# Nanobody interface review: Sesamum viridiflorene synthase

Target, viridiflorene synthase from Sesamum (possibly a single domain): MAAATNVTDTLPNYVRPPITNYSPSMWGDAFTSFSFDDKVQEKYAESIQELKHQVRSMLMTEGSTTIEKLILVDTIERLGVGYHFEQEIEDQLREIFRFQSEDKELQDNYDLFTTALQFRVLRQHRYSVSCYVFNKFKGADGKFEETLTSDVKGLLSLYEAANVRIHGEDILEDAVGFTADHLKRMVQQLEPPLQYQVKRALEQPLHRGVARVEARHYISVYGWTDHKMKYF

Starting nanobody, a 118-residue VHH: QVQLQESGGGLVQAGGSLRLSCAASGTISGLNIMGWYRQAPGKEREFVATILRSGTTSYADSVKGRFTISRDNAKNTVYLQMNSLKPEDTAVYYCAVKDFGYLFTTYWGQGTQVTVSS

This is the structural model for those sequences.
């Protein structure tokens, strides 16, 4: 059983920073200070355009992995600024969906986190990804493998993916129950910021069509203020 | 935990040069922007230069042609070569890393003073 051992190979250098040890940045200030006067607006308008250019370049960079691009798209949409990059996002997701359909061996090697992230992001953009991509995480009894419960990031990703299900998708109905049960039991043992992510996800399942509500929740967890998001 | 350690600031005569460096300790994602910002007394912090992991750079108009940003991805270190310094370049210079990983985060250094005498 080697499926779980592939998780770290797809995101080997990713480490979540603690929420309490970072501060909102000049980046946030460049986005959020846009309302004062014409001179301030001119200054931050140039910085915002440069920041937009940099994010576009990151989206289009040939050296980025599919997983990195999915994380970037998810991040900028949770921040409520995806509308600045609609074409770039669509171009990248169209390519990702094409590869998802064409490279079954690579898809079979994706861990729970990556499979769920890809499913959710593509579904949020109306791509018809089969919910049976999750079959590989089920045992012979048709139930999700209990070994997944040690993978909190994967469980959270699956929980969020299951929230974009349509009626009749029993595997995702099962996923909601499975992930919610385990996340609720372990949440008090988690360290910030993962603890806060899990609490937020359990209390307020995402309403995918309301980016500003999502951004407000994302801001409160990750240290941004309402003022800073007003100008992103 | 990512911590930024800046070095290279100091006092220099107009027309001189300084090289700032900033090393990030800890793990950052491959989705990051490294940069330099500065704040003169009584003024707001302003953008100086940024560099993507790909090597793509951007500069404020006031420093174009005089400052060069570079980075060493293996060491997670960003540099700012400042040539032809002017008294108006006097400021505290801050290193920053904008990490677009799963939990978007910006890390700031403590700042290093650059003083350009006339």
């Amino acid at each position: 059983m080697a499926a779980a051992t592939n998780v770290t190979d797809t995101l080997p250098n990713y480490v979540r920073p603690p929420i309490t040890n970072y501060s909102p940045s000049m980046w946030g200030d460049a986005f959020t200070s846009f309302s004062f006067d014409d001179k301030v607006q001119e200054k931050y308008a140039e910085s915002i355009q440069e920041l937009k250019h940099q994010v576009r370049s990151m989206l289009m960079t040939e050296g980025s992995t599919t997983i990195e691009k999915l994380i970037l798209v998810d991040t900028i949409e949770r921040l409520g600024v995806g509308y600045h990059f609609e074409q770039e996002i669509e171009d990248q997701l169209r390519e990702i969906f094409r590869f998802q359909s064409e490279d079954k061996e690579l898809q079979d090697n994706y861990d729970l986190f990556t499979t769920a992230l890809q499913f959710r992001v593509l579904r949020q953009h109306r791509y018809s990804v089969s919910c049976y991509v999750f079959n590989k995480f089920k045992g012979a009894d048709g139930k999700f493998e209990e070994t997944l419960t040690s993978d909190v990031k994967g469980l959270l990703s699956l929980y969020e993916a299951a929230n974009v299900r349509i009626h009749g998708e029993d595997i995702l109905e099962d996923a909601v129950g499975f992930t919610a049960d385990h996340l609720k039991r372990m949440v008090q043992q988690l360290e910030p910021p993962l603890q806060y992510q899990v609490k937020r996800a359990l209390e307020q399942p995402l309403h995918r069509g309301v980016a500003r509500v999502e951004a407000r929740h994302y801001i409160s967890v990750y240290g941004w203020t309402d003022h800073k998001m007003k100008y992103f | 935990q990512v911590q930024l350690q800046e070095s290279g600031g100091g006092l220099v005569q107009a027309g001189g040069s300084l090289r700032l460096s900033c090393a990030a300790s800890g793990t950052i994602s491959g989705l990051n922007i490294m940069g330099w910002y500065r704040q003169a007394p009584g003024k707001e912090r302003e953008f100086v230069a940024t560099i993507l992991r790909s090597g793509t750079t951007s500069y404020a108009d006031s420093v174009k042609g005089r400052f060069t940003i570079s980075r060493d991805n293996a060491k997670n270190t960003v540099y700012l070569q400042m040539n032809s310094l002017k008294p108006e370049d006097t400021a505290v210079y801050y290193c920053a890393v904008k990490d677009f990983g799963y939990l978007f985060t910006t890390y700031w250094g403590q700042g290093t003073q650059v003083t350009v005498s006339s």

The site was largely helical. The binder's L31, I33, L52 and F100 covered a mostly hydrophobic patch around target M58 and L72, while its T50 and S58 hydrogen-bonded to target Q54 and E50, respectively. In CDR3, the G101 backbone bonded to target T75, and Y102, L103 and F104 reached target F113, P193, Q197 and L79.

All structures and effects on binding were computed rather than measured. Numbering runs sequentially along each chain and follows no antibody scheme. Each design was made from the current lead, initially the starting nanobody, and compared with it.

## The hydrophobic patch and its polar edge

The first design combined I28F with F100P and ranked lower. Binder I28 had made no stable contact, whereas F100 had rested against target V55, M58 and L72. The variant could not be placed reliably. Proline probably removed useful packing and constrained CDR3, although its effect was not separated from that of I28F.

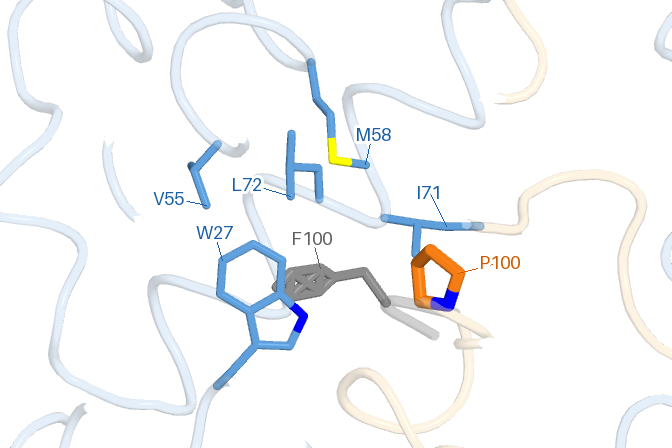
F100P near target V55, M58 and L72, with the old side chain in gray, the new one in orange and target residues in blue. In every panel, a dashed line is a polar contact in that particular model; a bond that most other predictions lack is treated as absent in the text.

With T50S and T106V, the modelled interface improved, and this design became the current lead. Serine kept the hydrogen bond to target Q54, and valine met target S25 where threonine had lacked a steady partner. The binder shifted, moving its L52 from target Q54 to S57. Either substitution could have supplied the gain.

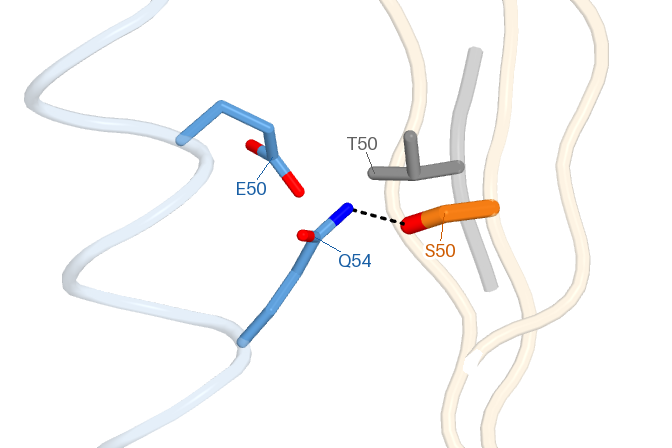
T50S beside target E50 and Q54.

L31K with Y102D gave a far poorer predicted binder, with no dependable pose. Binder L31 had lain against target M58, E68, I71 and L72, while Y102 had touched target F113 and K153 and hydrogen-bonded to Q197. Although each new charge had an opposite charge nearby, pairing presumably could not repay the lost nonpolar surface.

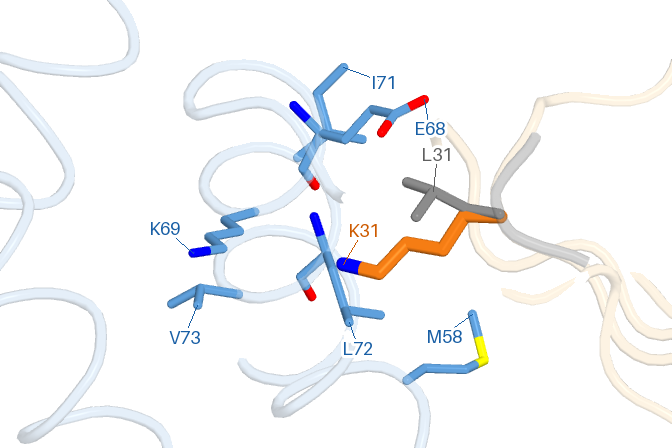
L31K, laid onto the earlier design's pose, among target M58, E68, I71 and L72.

L52E, made alone, ranked far lower. The leucine had covered target S57 and M58, and with glutamate no clear binding arrangement emerged. The likely cost was stripping water from a carboxylate to set it against methionine.

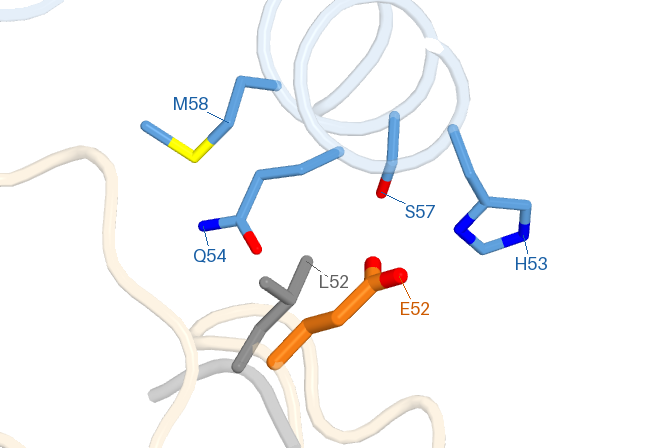
L52E facing target Q54, S57 and M58.

When S50H was paired with Y102P, the modelled interface deteriorated sharply and the binder's placement became uncertain. Histidine may have been too bulky where serine had bonded to target Q54. Proline, meanwhile, lacked both the aromatic ring that had met target F113 and a hydroxyl for hydrogen bonding.

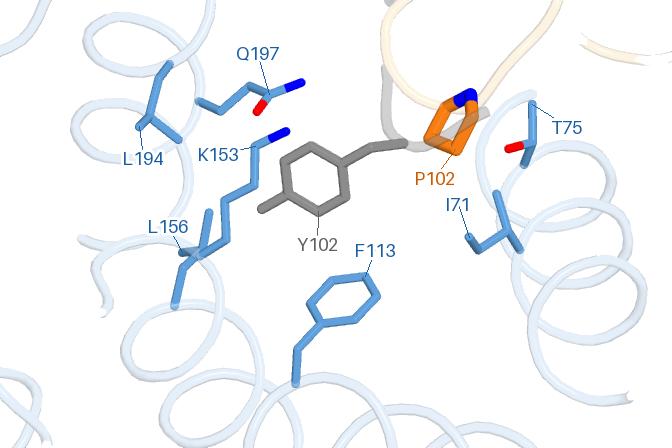
Y102P near target F113, K153 and Q197.

S50G alone produced a better predicted binder and was carried forward. Glycine gave up the hydrogen bond and only grazed target Q54, and in the shifted pose binder Y102 left target K153. These losses do not explain the gain, though removing the side chain may have let the surfaces settle more comfortably.

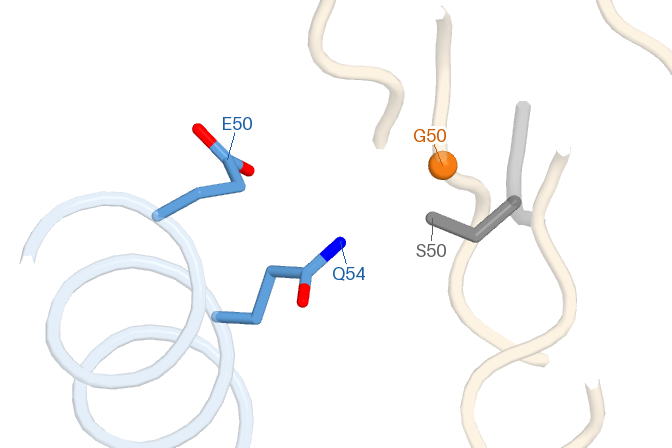
S50G opposite target E50 and Q54.

## CDR3 against target L79, F113 and P193

The design carrying G50S and F104M ranked far lower and had no trustworthy pose. Binder F104 had sat against target T75 and L79. Because serine at position 50 merely restored the previous lead, the collapse pointed to F104M, whose flexible chain may have replaced the flat ring poorly.

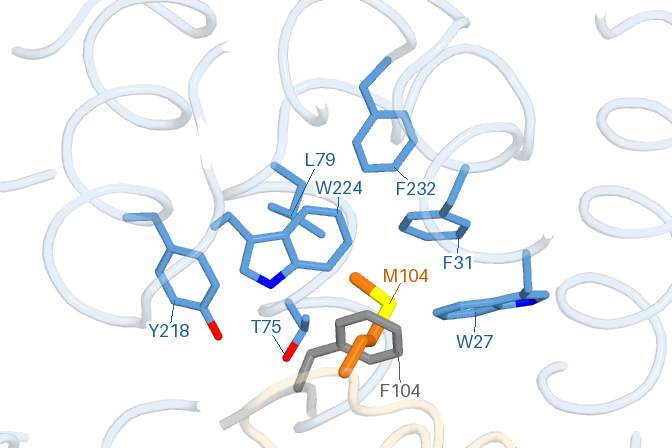
F104M with target W27, F31, T75 and L79.

F104L together with T105E made a much poorer predicted binder, which could not be positioned with confidence. Leucine offered target T75 and L79 less surface than phenylalanine, while glutamate added charge at a position without a stable contact. A need for the ring would fit both replacements of F104, but T105E may have contributed.

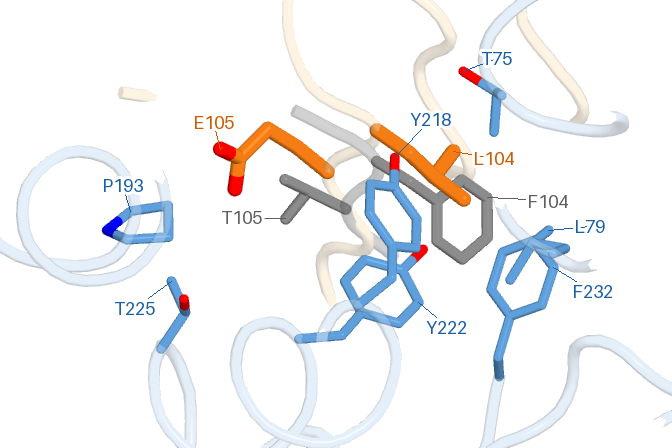
F104L and T105E near target T75, L79, P193 and Y218.

Under Y102E and L103G, the modelled interface deteriorated severely, leaving no settled pose. The tyrosine had contacted target F113 and Q197, and the leucine target P193 and Q197. Exchanging them for an acid and a glycine probably stripped this part of the loop of its packing.

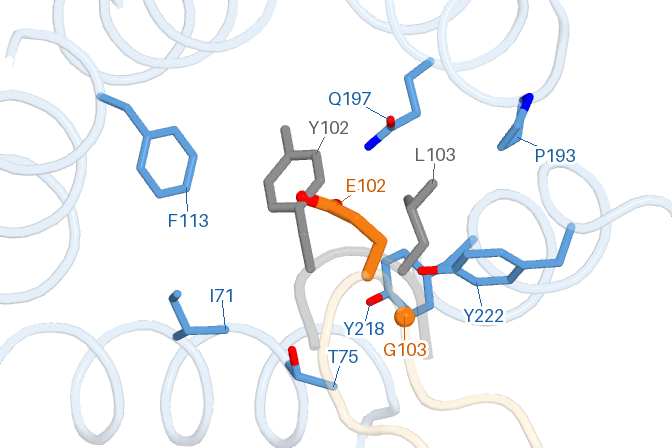
Y102E and L103G, laid onto the earlier design's pose, beside target F113, P193 and Q197.

Y102K with T105I ranked far lower and yielded no reliable complex. Binder T105 had lacked a steady partner, so suspicion fell on the loss of the tyrosine ring from target F113 and Q197, although neither substitution was tested alone.

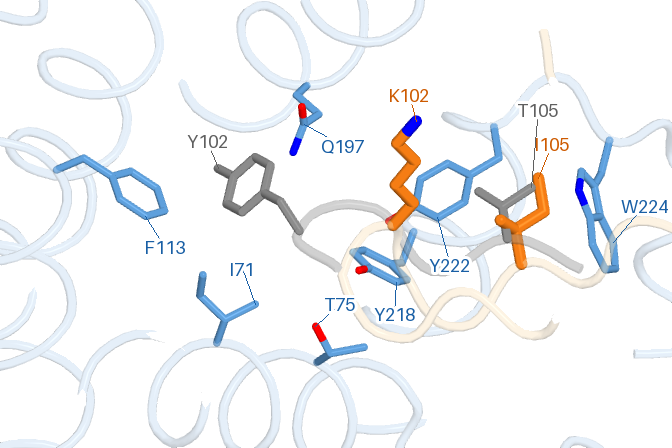
Y102K and T105I, laid onto the earlier design's pose, near target F113, Q197 and Y222.

## CDR2 along target H53 to T61

Combining L52I and S54N improved the modelled interface, and both were kept. Isoleucine retained target S57 and M58 and added Q54, while the longer asparagine hydrogen-bonded to target T61, which serine had only brushed. As the pose adjusted, binder S58 gained packing against target E50 and Q54, and binder F100 against target L79. Binder L31 lost target M58, and binder Y102 lost target Q197. The benefit could not be assigned to one substitution.

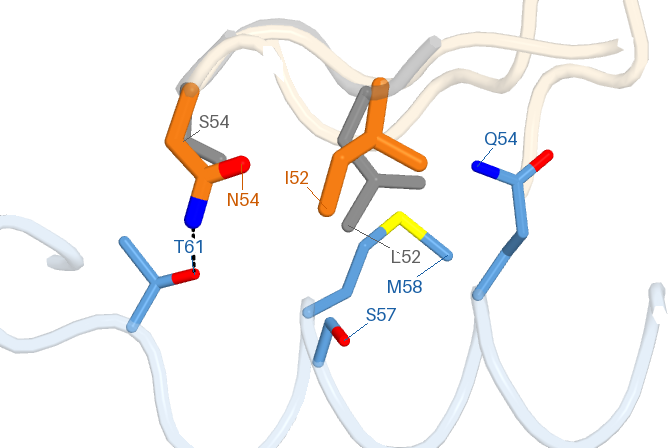
L52I and S54N along target Q54, S57, M58 and T61.

T56S with T57S left the ranking essentially unchanged, so the current lead stood. Binder position 56 loosened its contact with target S57, and position 57 lost a marginal touch on target H53 and Q54. The bond from binder N54 to target T61 also disappeared, as did the contact of binder F100 with target L79, suggesting that neither was decisive.

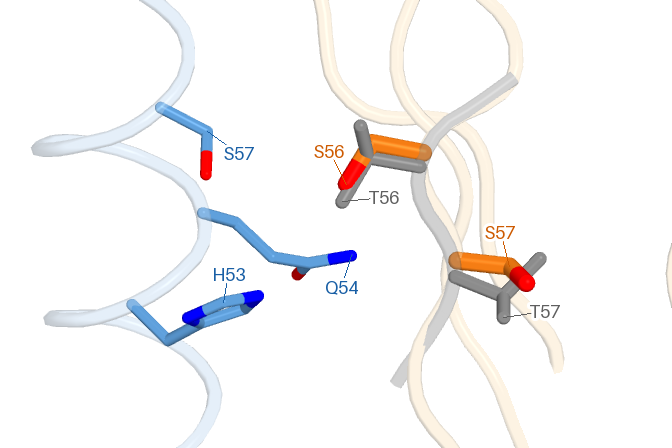
Binder T56S and T57S beside target H53, Q54 and S57.

## The CDR3 tip and surrounding contacts

G30S plus L103F gave a better predicted binder, which became the current lead. In a shifted pose, serine hydrogen-bonded to target E68 where glycine had made no lasting contact. Phenylalanine kept target P193, left Q197 and reached Y14, V15, R16, K153 and L194. The larger ring plausibly filled this recess better, though the new hydrogen bond may share the credit.

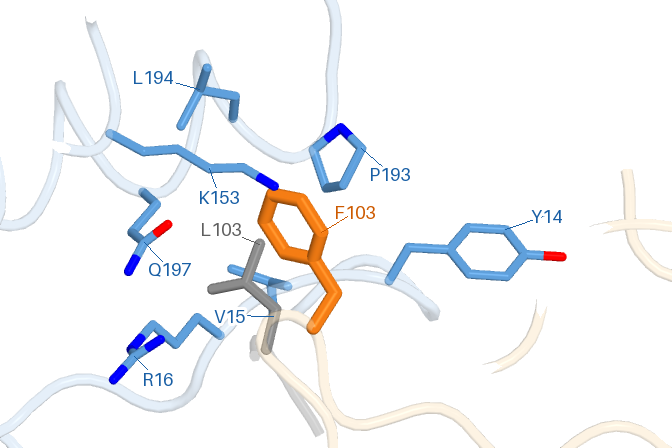
L103F among target Y14, V15, R16, K153, P193 and L194.

With S58F and Y102R, the design ranked far lower. Binder position 58 traded its hydrogen bond to target E50 for contact with H53. The tyrosine had engaged target R16, F113, K153 and Q197, but arginine only skimmed I71, perhaps repelled by the basic residues. The binder moved, and its N54, T56 and K98 also lost contacts.

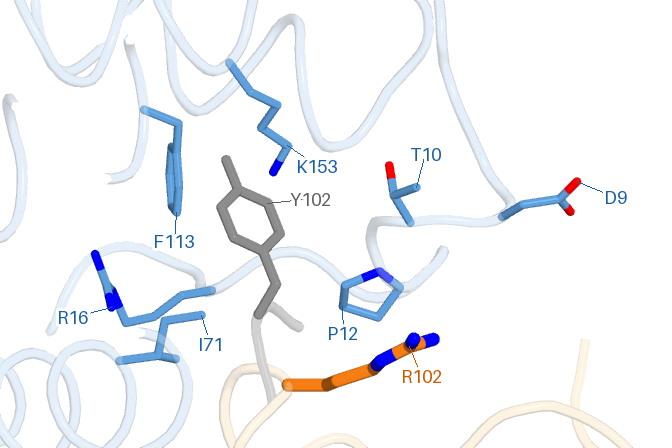
Y102R near target R16, I71, F113 and K153.

After G101R and V106A, the modelled interface deteriorated greatly. Arginine preserved the backbone bond to target T75, and neither residue at position 106 had a steady partner. In the altered pose, binder F100 lost its backbone bond to T75, and binder T56 and K98 parted from target S57 and L51. New contacts from binder Y102 and W108 to target E160 and S23 evidently did not compensate. Arginine may have crowded the loop, but its effect was not isolated.

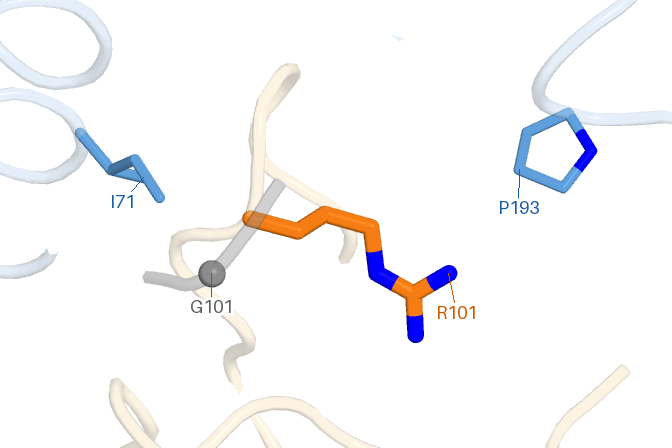
G101R with target I71 and P193.

## What the target wants from a binder

The best design carried G30S, T50G, L52I, S54N, L103F and T106V. It ranked far higher than the starting nanobody, with a confidently predicted interface.

Its sequence: QVQLQESGGGLVQAGGSLRLSCAASGTISSLNIMGWYRQAPGKEREFVAGIIRNGTTSYADSVKGRFTISRDNAKNTVYLQMNSLKPEDTAVYYCAVKDFGYFFTVYWGQGTQVTVSS

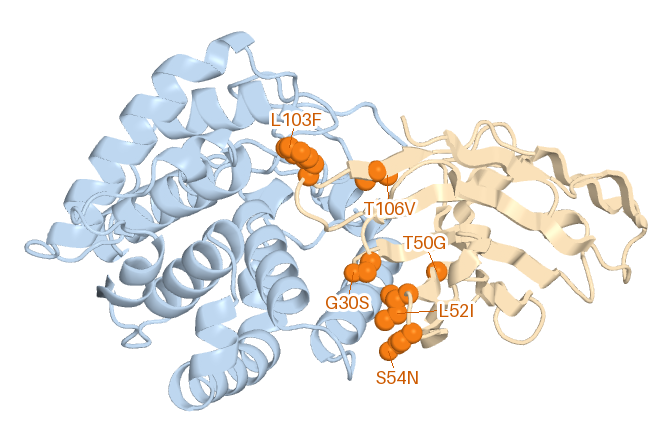
The whole final complex, with the target in pale blue, the binder in pale orange and side chains that differ from the start as orange spheres.

The predictions favored an aromatic CDR3: F100 on target V55, M58 and L72; Y102 on target F113 and Q197; F103 between target Y14 and P193; and F104 on target T75 and L79. The backbones of binder F100 and G101 held target T75. Aliphatic residues at binder positions 31, 33 and 52 completed the hydrophobic patch. Around it, the favored pattern was glycine at position 50 and small polar groups at 30, 54 and 58, bonding to target E68, T61 and E50, respectively.

The predictions disfavored an acid at binder position 52 and loss of the ring at 104. They also argued against charge at 31 or 102, proline at 100 or 102, glycine at 103, and bulk at 50, 58 or 101, although those warnings rest on paired substitutions.